# The Helix and Strand Face of a BolA/IbaG Family Protein as a Minibinder Site

## The site and the starting interface

The most distinctive feature of this site was a phenylalanine on a target helix, an aromatic side chain that the binder approached from two of its own segments. The target was a BolA/IbaG family iron-sulfur metabolism protein from the PVC group, and the binder was a 69-residue minibinder. The structures and binding effects described here were all computed; none was measured.

Target sequence: MLQEIKNKIEAAVPGSAAYILDPMNDGQHLQALVVCAAFEGMPVFKQQQMVMAAIKDIFQTVHALGLKTFTPSKWQEVKNQYVN

Starting binder sequence: SDALLAAQMRSGVASVDAEEMTRADRREFLRLARRFRRWYERNGDPGYPDSFWRRFDRLVARVERLLRQ

Structure prediction before any mutation:
């Protein structure tokens, strides 16, 4: 499930790296972190819409998902907060 | 789906900046936000805190104001 979501995002958003977290370890309350250079200069709303479109079908089985999108430079500043 | 719409609104309220949105993005955001509000009114409180709804309402109002300029 988590790998499938990661693969869907990375296929639909070329050049992106997706990190899918399941902090409750239940497969139902996920956090997606998506890094892509193409987000530079793009409004956050549009960044989020691109990713949500890629994974809309997961909501047949996943209850909740939080999404955060990053440029690579912003990701380098904050990644230790998420993945160490 | 309702879970998709909720995910879009939660993520949007957390991160979206109304000033950086295009006019097309603002219109689409309001379309989604109005659907979410109607869904919530029909189905009852899904357990979001009052602070979420205050932020949601402020964001919607800000987007509406910017769209009318």
């Amino acid at each position: 499930m988590l790998q499938e979501i990661k693969n869907k995002i990375e296929a639909a958003v070329p050049g992106s790296a997706a990190y899918i977290l399941d902090p409750m370890n239940d497969g139902q309350h996920l956090q997606a972190l998506v890094v892509c250079a193409a987000f530079e200069g793009m409004p956050v709303f549009k960044q989020q819409q691109m990713v949500m479109a890629a994974i809309k079908d997961i909501f047949q089985t996943v209850h909740a998902l939080g999404l955060k999108t990053f440029t690579p430079s912003k990701w380098q500043e904050v990644k230790n907060q998420y993945v160490n | 789906s309702d879970a998709l719409l909720a995910a879009q609104m939660r993520s949007g309220v957390a991160s979206v900046d109304a000033e950086e949105m295009t006019r097309a993005d603002r219109r689409e955001f309001l379309r989604l936000a109005r659907r979410f509000r109607r869904w919530y009114e029909r189905n009852g409180d899904p357990g979001y805190p009052d602070s979420f709804w205050r932020r949601f309402d402020r964001l919607v109002a800000r987007v509406e104001r910017l769209l009318r300029q």

The phenylalanine was F45 of the target. In the starting model, the binder's V16 and M21, in the loop after helix 1, packed against it, as did D25, E28, F29 and L32 of helix 2. D25 also formed a salt bridge with target K46. Binder helix 1 covered the rest of the site: A3, L4 and A7 lay near target M52, K56 and F59, while S11 reached target Q48 and the strand residue L67. This starting design was the first reference.

## Around F45: the loop and helix 2

The first design carried M21->V in the binder's loop. It was strongly disfavored by the calculation, and the reference was kept. M21 had packed on target F45; with V21, the model no longer placed the binder with confidence. Valine is shorter than methionine and probably filled less of the space beside the aromatic ring.

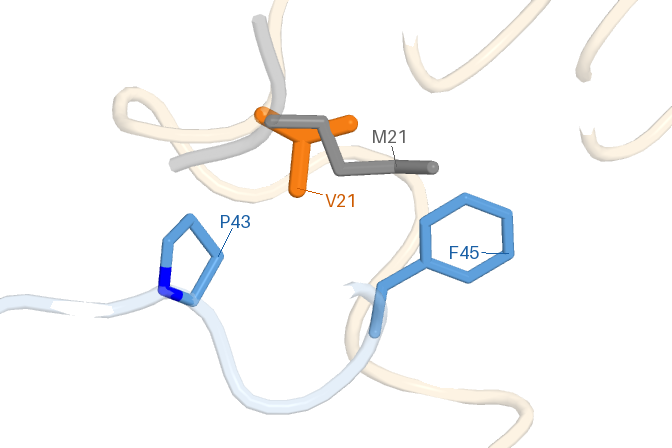
Close-up of M21->V near target P43 and F45, with the old side chain in gray, the new one in orange and the target's residues in blue. Throughout, dashed lines are the polar contacts of just the one model drawn; only those that persist from model to model count as bonds in the text.

The next design combined A3->G in helix 1 with L32->A in helix 2. It was predicted to bind far more weakly, so the reference did not change. A3 had packed on target F59 and L32 on target F45, and no reliable placement remained for either replacement. Both changes removed nonpolar bulk, a plausible cause of the loss, but their separate shares could not be assigned.

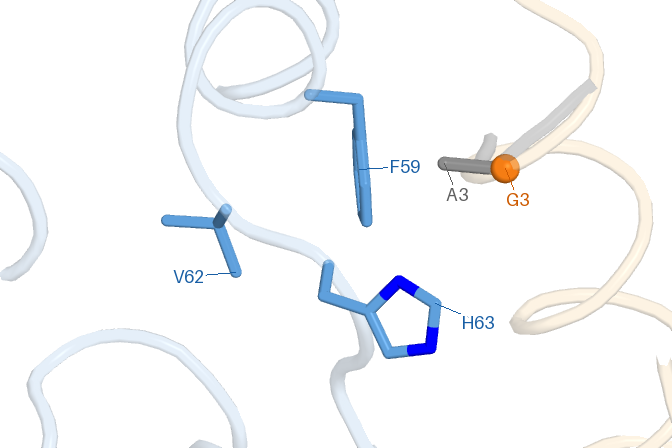
Close-up of A3->G near target F59, V62 and H63, with the variant laid onto the earlier design's pose.

R10->Y/M21->V was the following pair, in helix 1 and the loop. Predicted binding was greatly reduced, and the reference stood. R10 had only grazed target A64, whereas M21 had packed on F45; neither new side chain had a trustworthy position. M21->V had already been costly alone, so this result said little about tyrosine at position 10.

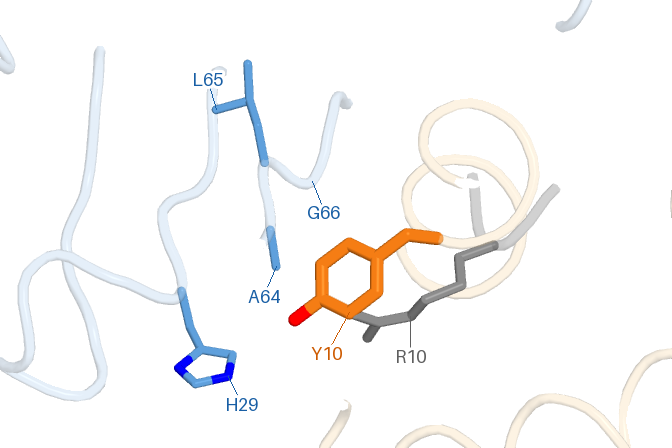
Close-up of R10->Y near target H29, A64, L65 and G66.

Another design joined S11->Y in helix 1 to E20->R in the loop. The calculation disfavored it strongly, leaving the reference in place. S11 had hydrogen-bonded through its backbone to target Q48 and through its side chain to the backbone of L67, on which it also packed. E20 had packed on target P43 and hydrogen-bonded to the backbone of V44. The model lost confidence in both regions. Tyrosine's bulk and arginine's reversed charge may each have contributed, but the pair did not separate them.

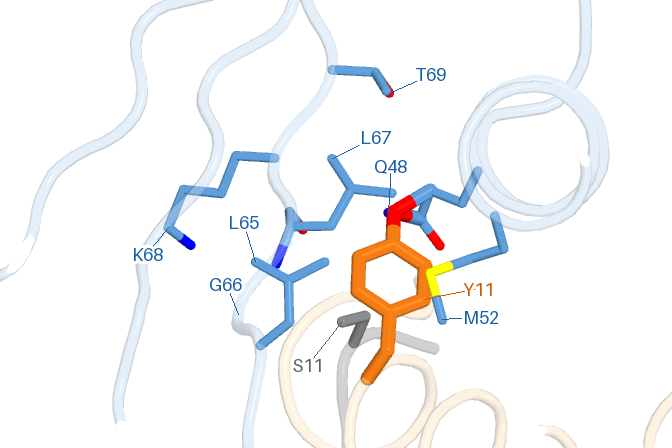
Close-up of S11->Y near target Q48, M52, L65, G66, L67, K68 and T69.

E28->Q changed a single residue of helix 2. Predicted binding was essentially unchanged, and the reference was retained. E28 had packed on target F45, and Q28 did the same. The two side chains are similar in size, and the negative charge that glutamine lacks appeared to matter little here.

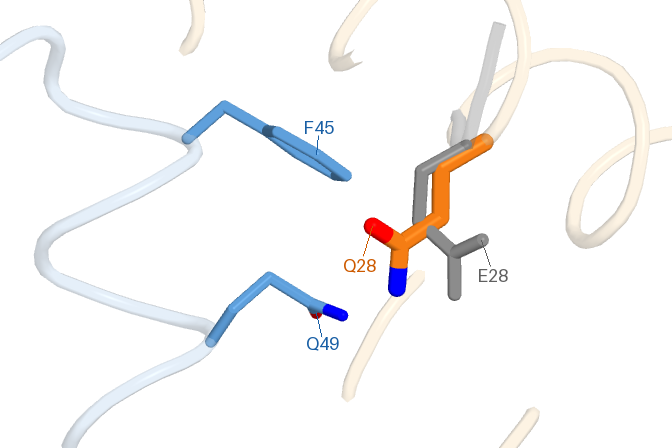
Close-up of E28->Q near target F45 and Q49.

## The helical face at M52, K56 and F59

The next design carried S1->A/Q8->R, at the start of the binder and in helix 1. It was predicted to bind more weakly, though the drop was not among the severe ones, and the reference remained. The faint contact of S1 with target F59 disappeared. Q8 had packed on target M52; R8 packed on both Q49 and M52, and binder S15 gained a hydrogen bond to Q48. The contacts therefore did not explain the weaker prediction.

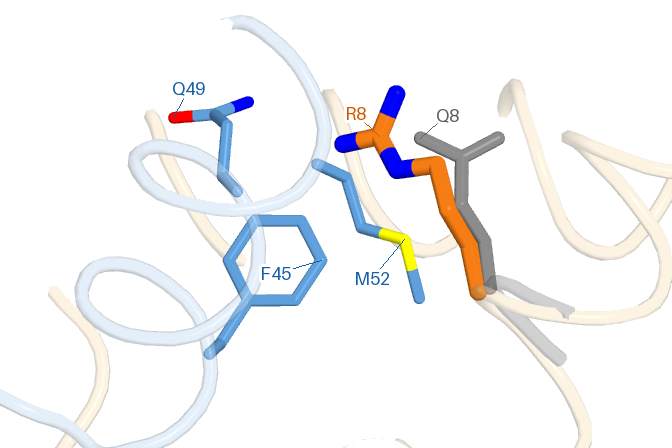
Close-up of Q8->R near target F45, Q49 and M52.

L4->V in helix 1 was then paired with E20->N in the loop. Predicted binding fell sharply, and the reference was unaltered. L4 had packed on target M52, K56 and F59; the smaller V4 kept K56 and F59 but lost M52. E20 had packed on P43 and hydrogen-bonded to the backbone of V44, whereas N20 only brushed P43. Reduced side-chain reach at both positions fitted the result, without showing which mattered more.

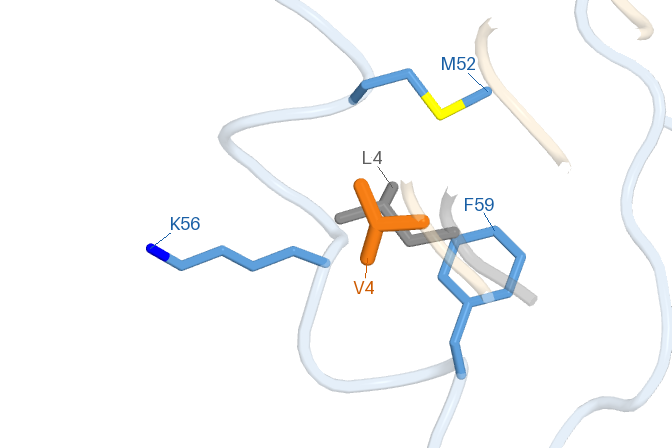
Close-up of L4->V near target M52, K56 and F59.

A further design placed L4->N in helix 1 alongside L32->F in helix 2. It was heavily disfavored by the calculation, and the reference carried on. L4 had packed on target M52, K56 and F59, and L32 on F45. Neither new side chain was confidently placed. Asparagine is polar and may have suited the largely nonpolar surroundings of position 4 poorly, but the accompanying phenylalanine kept the cause open.

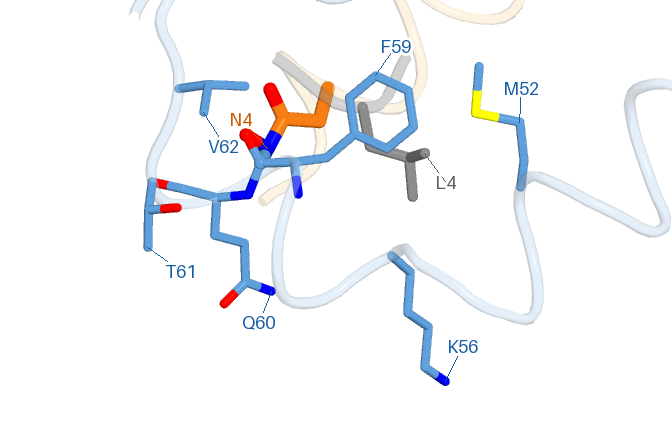
Close-up of L4->N near target M52, K56, F59, Q60, T61 and V62.

## The P43 to K46 edge

The paired loop changes V16->W/E20->W came next. The design was predicted to bind much more weakly, and the reference was not replaced. V16 had packed on target V44 and F45, while E20 had packed on P43 and hydrogen-bonded to the backbone of V44. With two tryptophans, no dependable arrangement survived. Their large side chains may have been hard to accommodate, and the one at position 20 could not keep glutamate's negative charge.

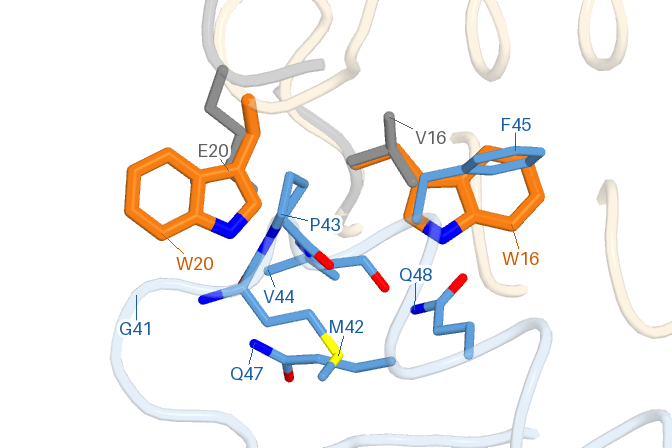
Close-up of V16->W and E20->W near target G41, M42, P43, V44, F45, Q47 and Q48, with the variant laid onto the earlier design's pose.

Q8->N in helix 1 was combined with D25->M in helix 2. Predicted binding was severely reduced; the reference held. Q8 had packed on target M52, and D25 had packed on F45 while forming its salt bridge with K46. Both contact regions became uncertain. Methionine carries no charge and could not replace that salt bridge, although the shorter asparagine may also have contributed.

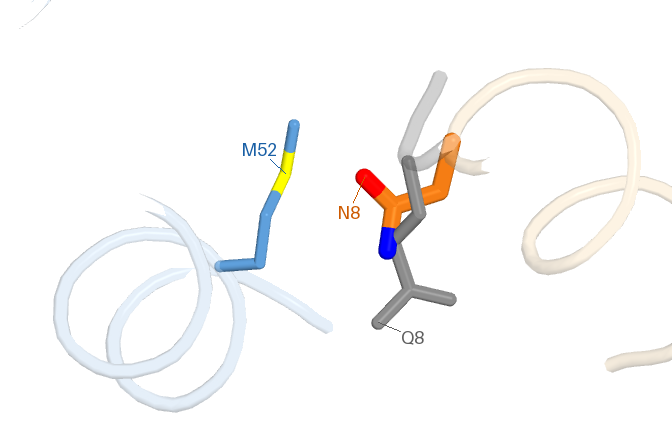
Close-up of Q8->N near target M52, with the variant laid onto the earlier design's pose.

L4->G/D25->E altered helix 1 and helix 2 together. The calculation disfavored the design by a wide margin, and the reference persisted. L4 had packed on target M52, K56 and F59; D25 had packed on F45 and paired with K46. Neither replacement had a convincing pose. Glycine removed the whole nonpolar side chain at position 4, a likely cost, while glutamate preserved the charge at position 25 but was longer.

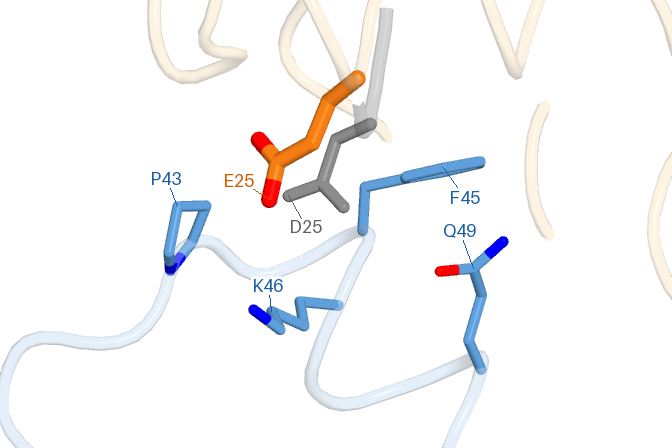
Close-up of D25->E near target P43, F45, K46 and Q49.

E28->P was a single change in helix 2. It was predicted to bind far less tightly, and the reference stayed as before. E28 had packed on target F45, but the model gave P28 no reliable contact. Proline is poorly suited to the interior of a helix, so disruption of helix 2 was a reasonable inference.

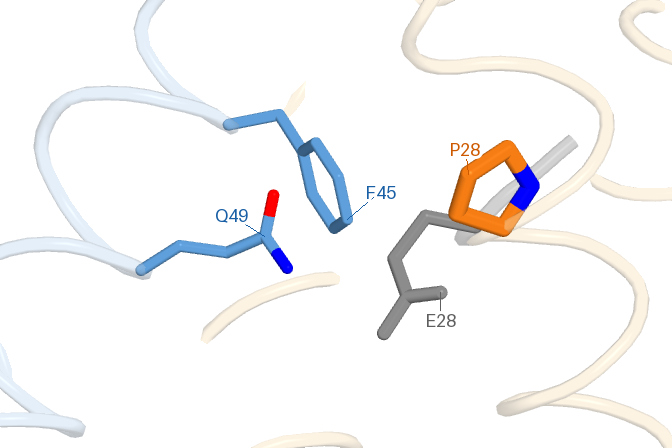
Close-up of E28->P near target F45 and Q49, with the variant laid onto the earlier design's pose.

S1->T at the start of the binder was joined to D25->T in helix 2. A steep loss in predicted binding followed, with no change of reference. S1 had barely met target F59, whereas D25 had packed on F45 and formed the salt bridge with K46. Confidence was lost at both positions. Threonine is uncharged and could not supply the ionic contact, a plausible contributor that the pair did not isolate.

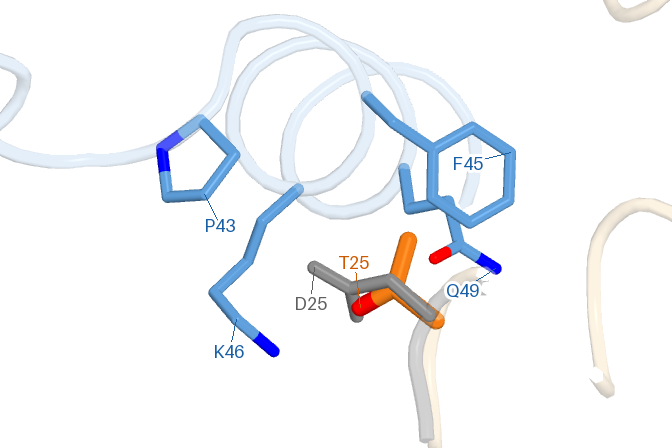
Close-up of D25->T near target P43, F45, K46 and Q49, with the variant laid onto the earlier design's pose.

## The strand at L65 to L67

S11->N was a single change in helix 1. It was favored by the calculation and became the new reference. S11 had hydrogen-bonded through its backbone to target Q48 and through its side chain to the backbone of L67, packing on L67 as well. N11 kept these contacts, extended its side-chain hydrogen bonding to the backbone of L65, and also packed on G66. Binder A7 lost its contact with M52, and G12 lost its backbone hydrogen bond to Q48. Asparagine's larger polar side chain probably made the added strand contacts possible, and they appeared to outweigh these losses.

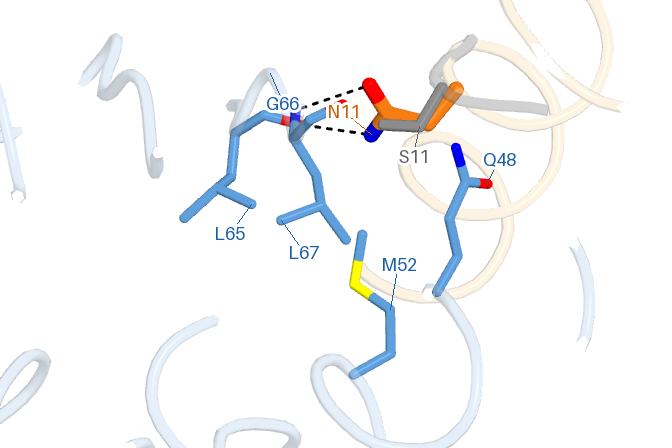
Close-up of S11->N near target Q48, M52, L65, G66 and L67.

From this reference, the next design carried L4->N/N11->L, both in helix 1. It was predicted to bind much more weakly, and the N11 reference was kept. L4 had packed on target M52, K56 and F59; N11 had held Q48 and the L65 to L67 strand. Neither set of contacts could be placed confidently afterwards. Leucine's side chain cannot hydrogen-bond to the strand, but the polar change at position 4 prevented a clean assignment.

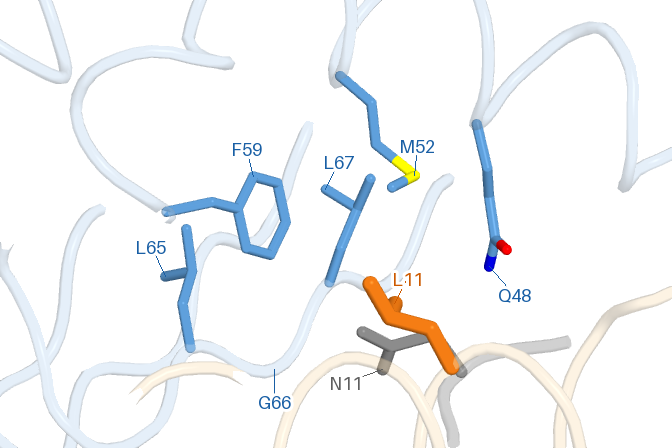
Close-up of N11->L near target Q48, M52, F59, L65, G66 and L67.

N11->F in helix 1 then appeared with D25->L in helix 2. Predicted binding was drastically reduced, and the reference was again retained. The change at position 11 put at risk the hydrogen bonds to Q48, L65 and L67; that at position 25 removed the charge facing target K46. The model no longer supported either contact region. Both new side chains were nonpolar and could not replace the polar interactions, though their individual effects remained unknown.

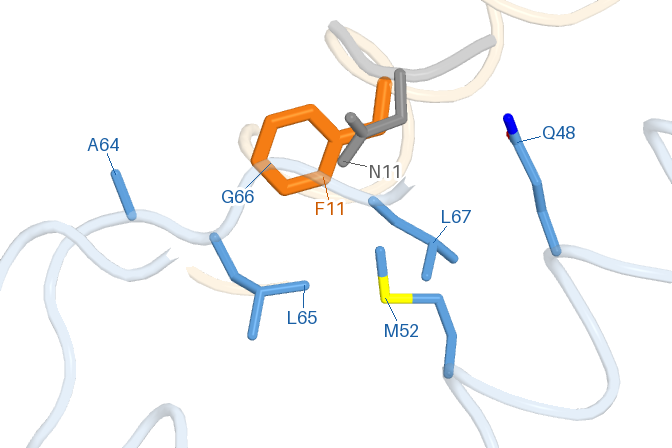
Close-up of N11->F near target Q48, M52, A64, L65, G66 and L67, with the variant laid onto the earlier design's pose.

## Between F45 and K68

G12->I/S15->D altered two residues of helix 1. Predicted binding was improved, and this design became the reference. G12 had barely met target Q48; I12 packed on F45 and formed a backbone hydrogen bond to Q48. S15 had lightly touched V44 and Q48, whereas D15 formed a salt bridge with K68. Binder V16 also gained packing on V44. Added nonpolar surface and a favorable charge pairing offered a plausible joint explanation, but neither change was isolated.

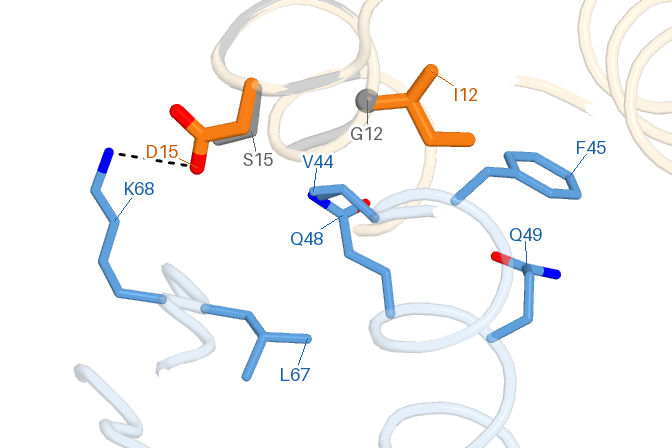
Close-up of G12->I and S15->D near target V44, F45, Q48, Q49, L67 and K68.

## M52 to F59, with F45 opposite

L4->Y in helix 1 was combined with F29->L in helix 2. The design was predicted to bind more tightly and took over as the reference. L4 had packed on target K56 and F59 in the preceding model; Y4 packed on both and on M52. F29 had packed on F45, and L29 still did. Binder Q8 lost its contact with M52. Tyrosine's larger aromatic side chain may have helped cover the helical face, but the pair left the contribution of L29 unresolved.

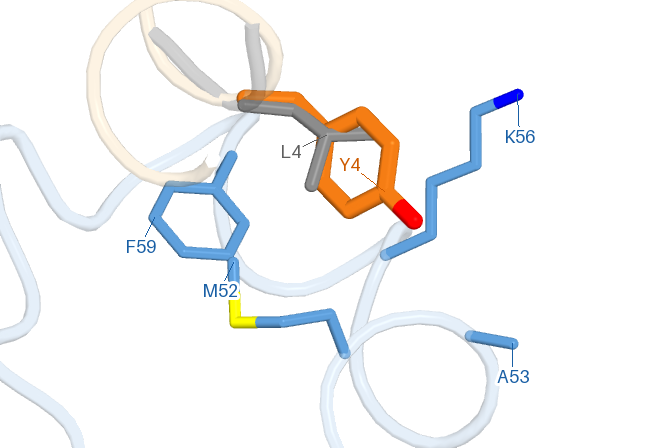
Close-up of L4->Y near target M52, A53, K56 and F59.

## The resulting complex

The best design overall was this last reference, carrying L4->Y, S11->N, G12->I, S15->D and F29->L relative to the start. It was predicted to bind far more tightly than the starting design, with a confidently modelled interface.

Final binder sequence: SDAYLAAQMRNIVADVDAEEMTRADRRELLRLARRFRRWYERNGDPGYPDSFWRRFDRLVARVERLLRQ

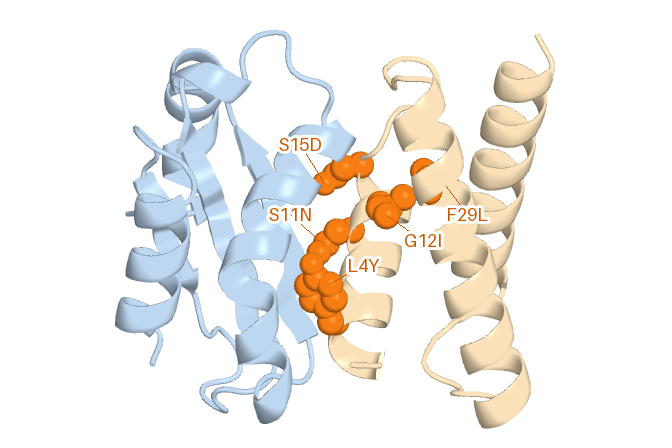
The whole final complex, with the target in pale blue, the binder in pale orange and the side chains that differ from the start as orange spheres.

## What this target wants from a binder

The predictions favored a nonpolar surround for target F45. Binder M21 was the clearest requirement, since valine alone was strongly disfavored there. V16, I12 and L29 also packed on F45 in the best design, although I12 and L29 arrived in pairs. Position 28 accepted glutamate or glutamine about equally, but proline should be avoided.

Along target M52, K56 and F59, the predictions favored a large side chain at binder position 4. Tyrosine appeared in the best design, while valine, asparagine and glycine appeared only in designs that lost heavily. Every one of those changes had a partner, so the preference is supported but not isolated. A small nonpolar residue at position 3 remains the cautious choice, as its only replacement, glycine, was also paired.

At the strand, asparagine at position 11 had the firmest support: alone, it improved predicted binding while reaching L65, G66 and L67 and keeping Q48. Tyrosine, leucine and phenylalanine there all accompanied large losses, each with another change.

Charge placement also mattered in the models. Aspartate at position 15 faced target K68, and aspartate at position 25 faced K46. Methionine, glutamate, threonine and leucine at position 25 all coincided with severe losses, so keeping aspartate is the prudent course, even though no single change tested it. The same caution applies to glutamate at position 20, beside P43 and V44, where arginine, asparagine and tryptophan all appeared in strongly disfavored pairs.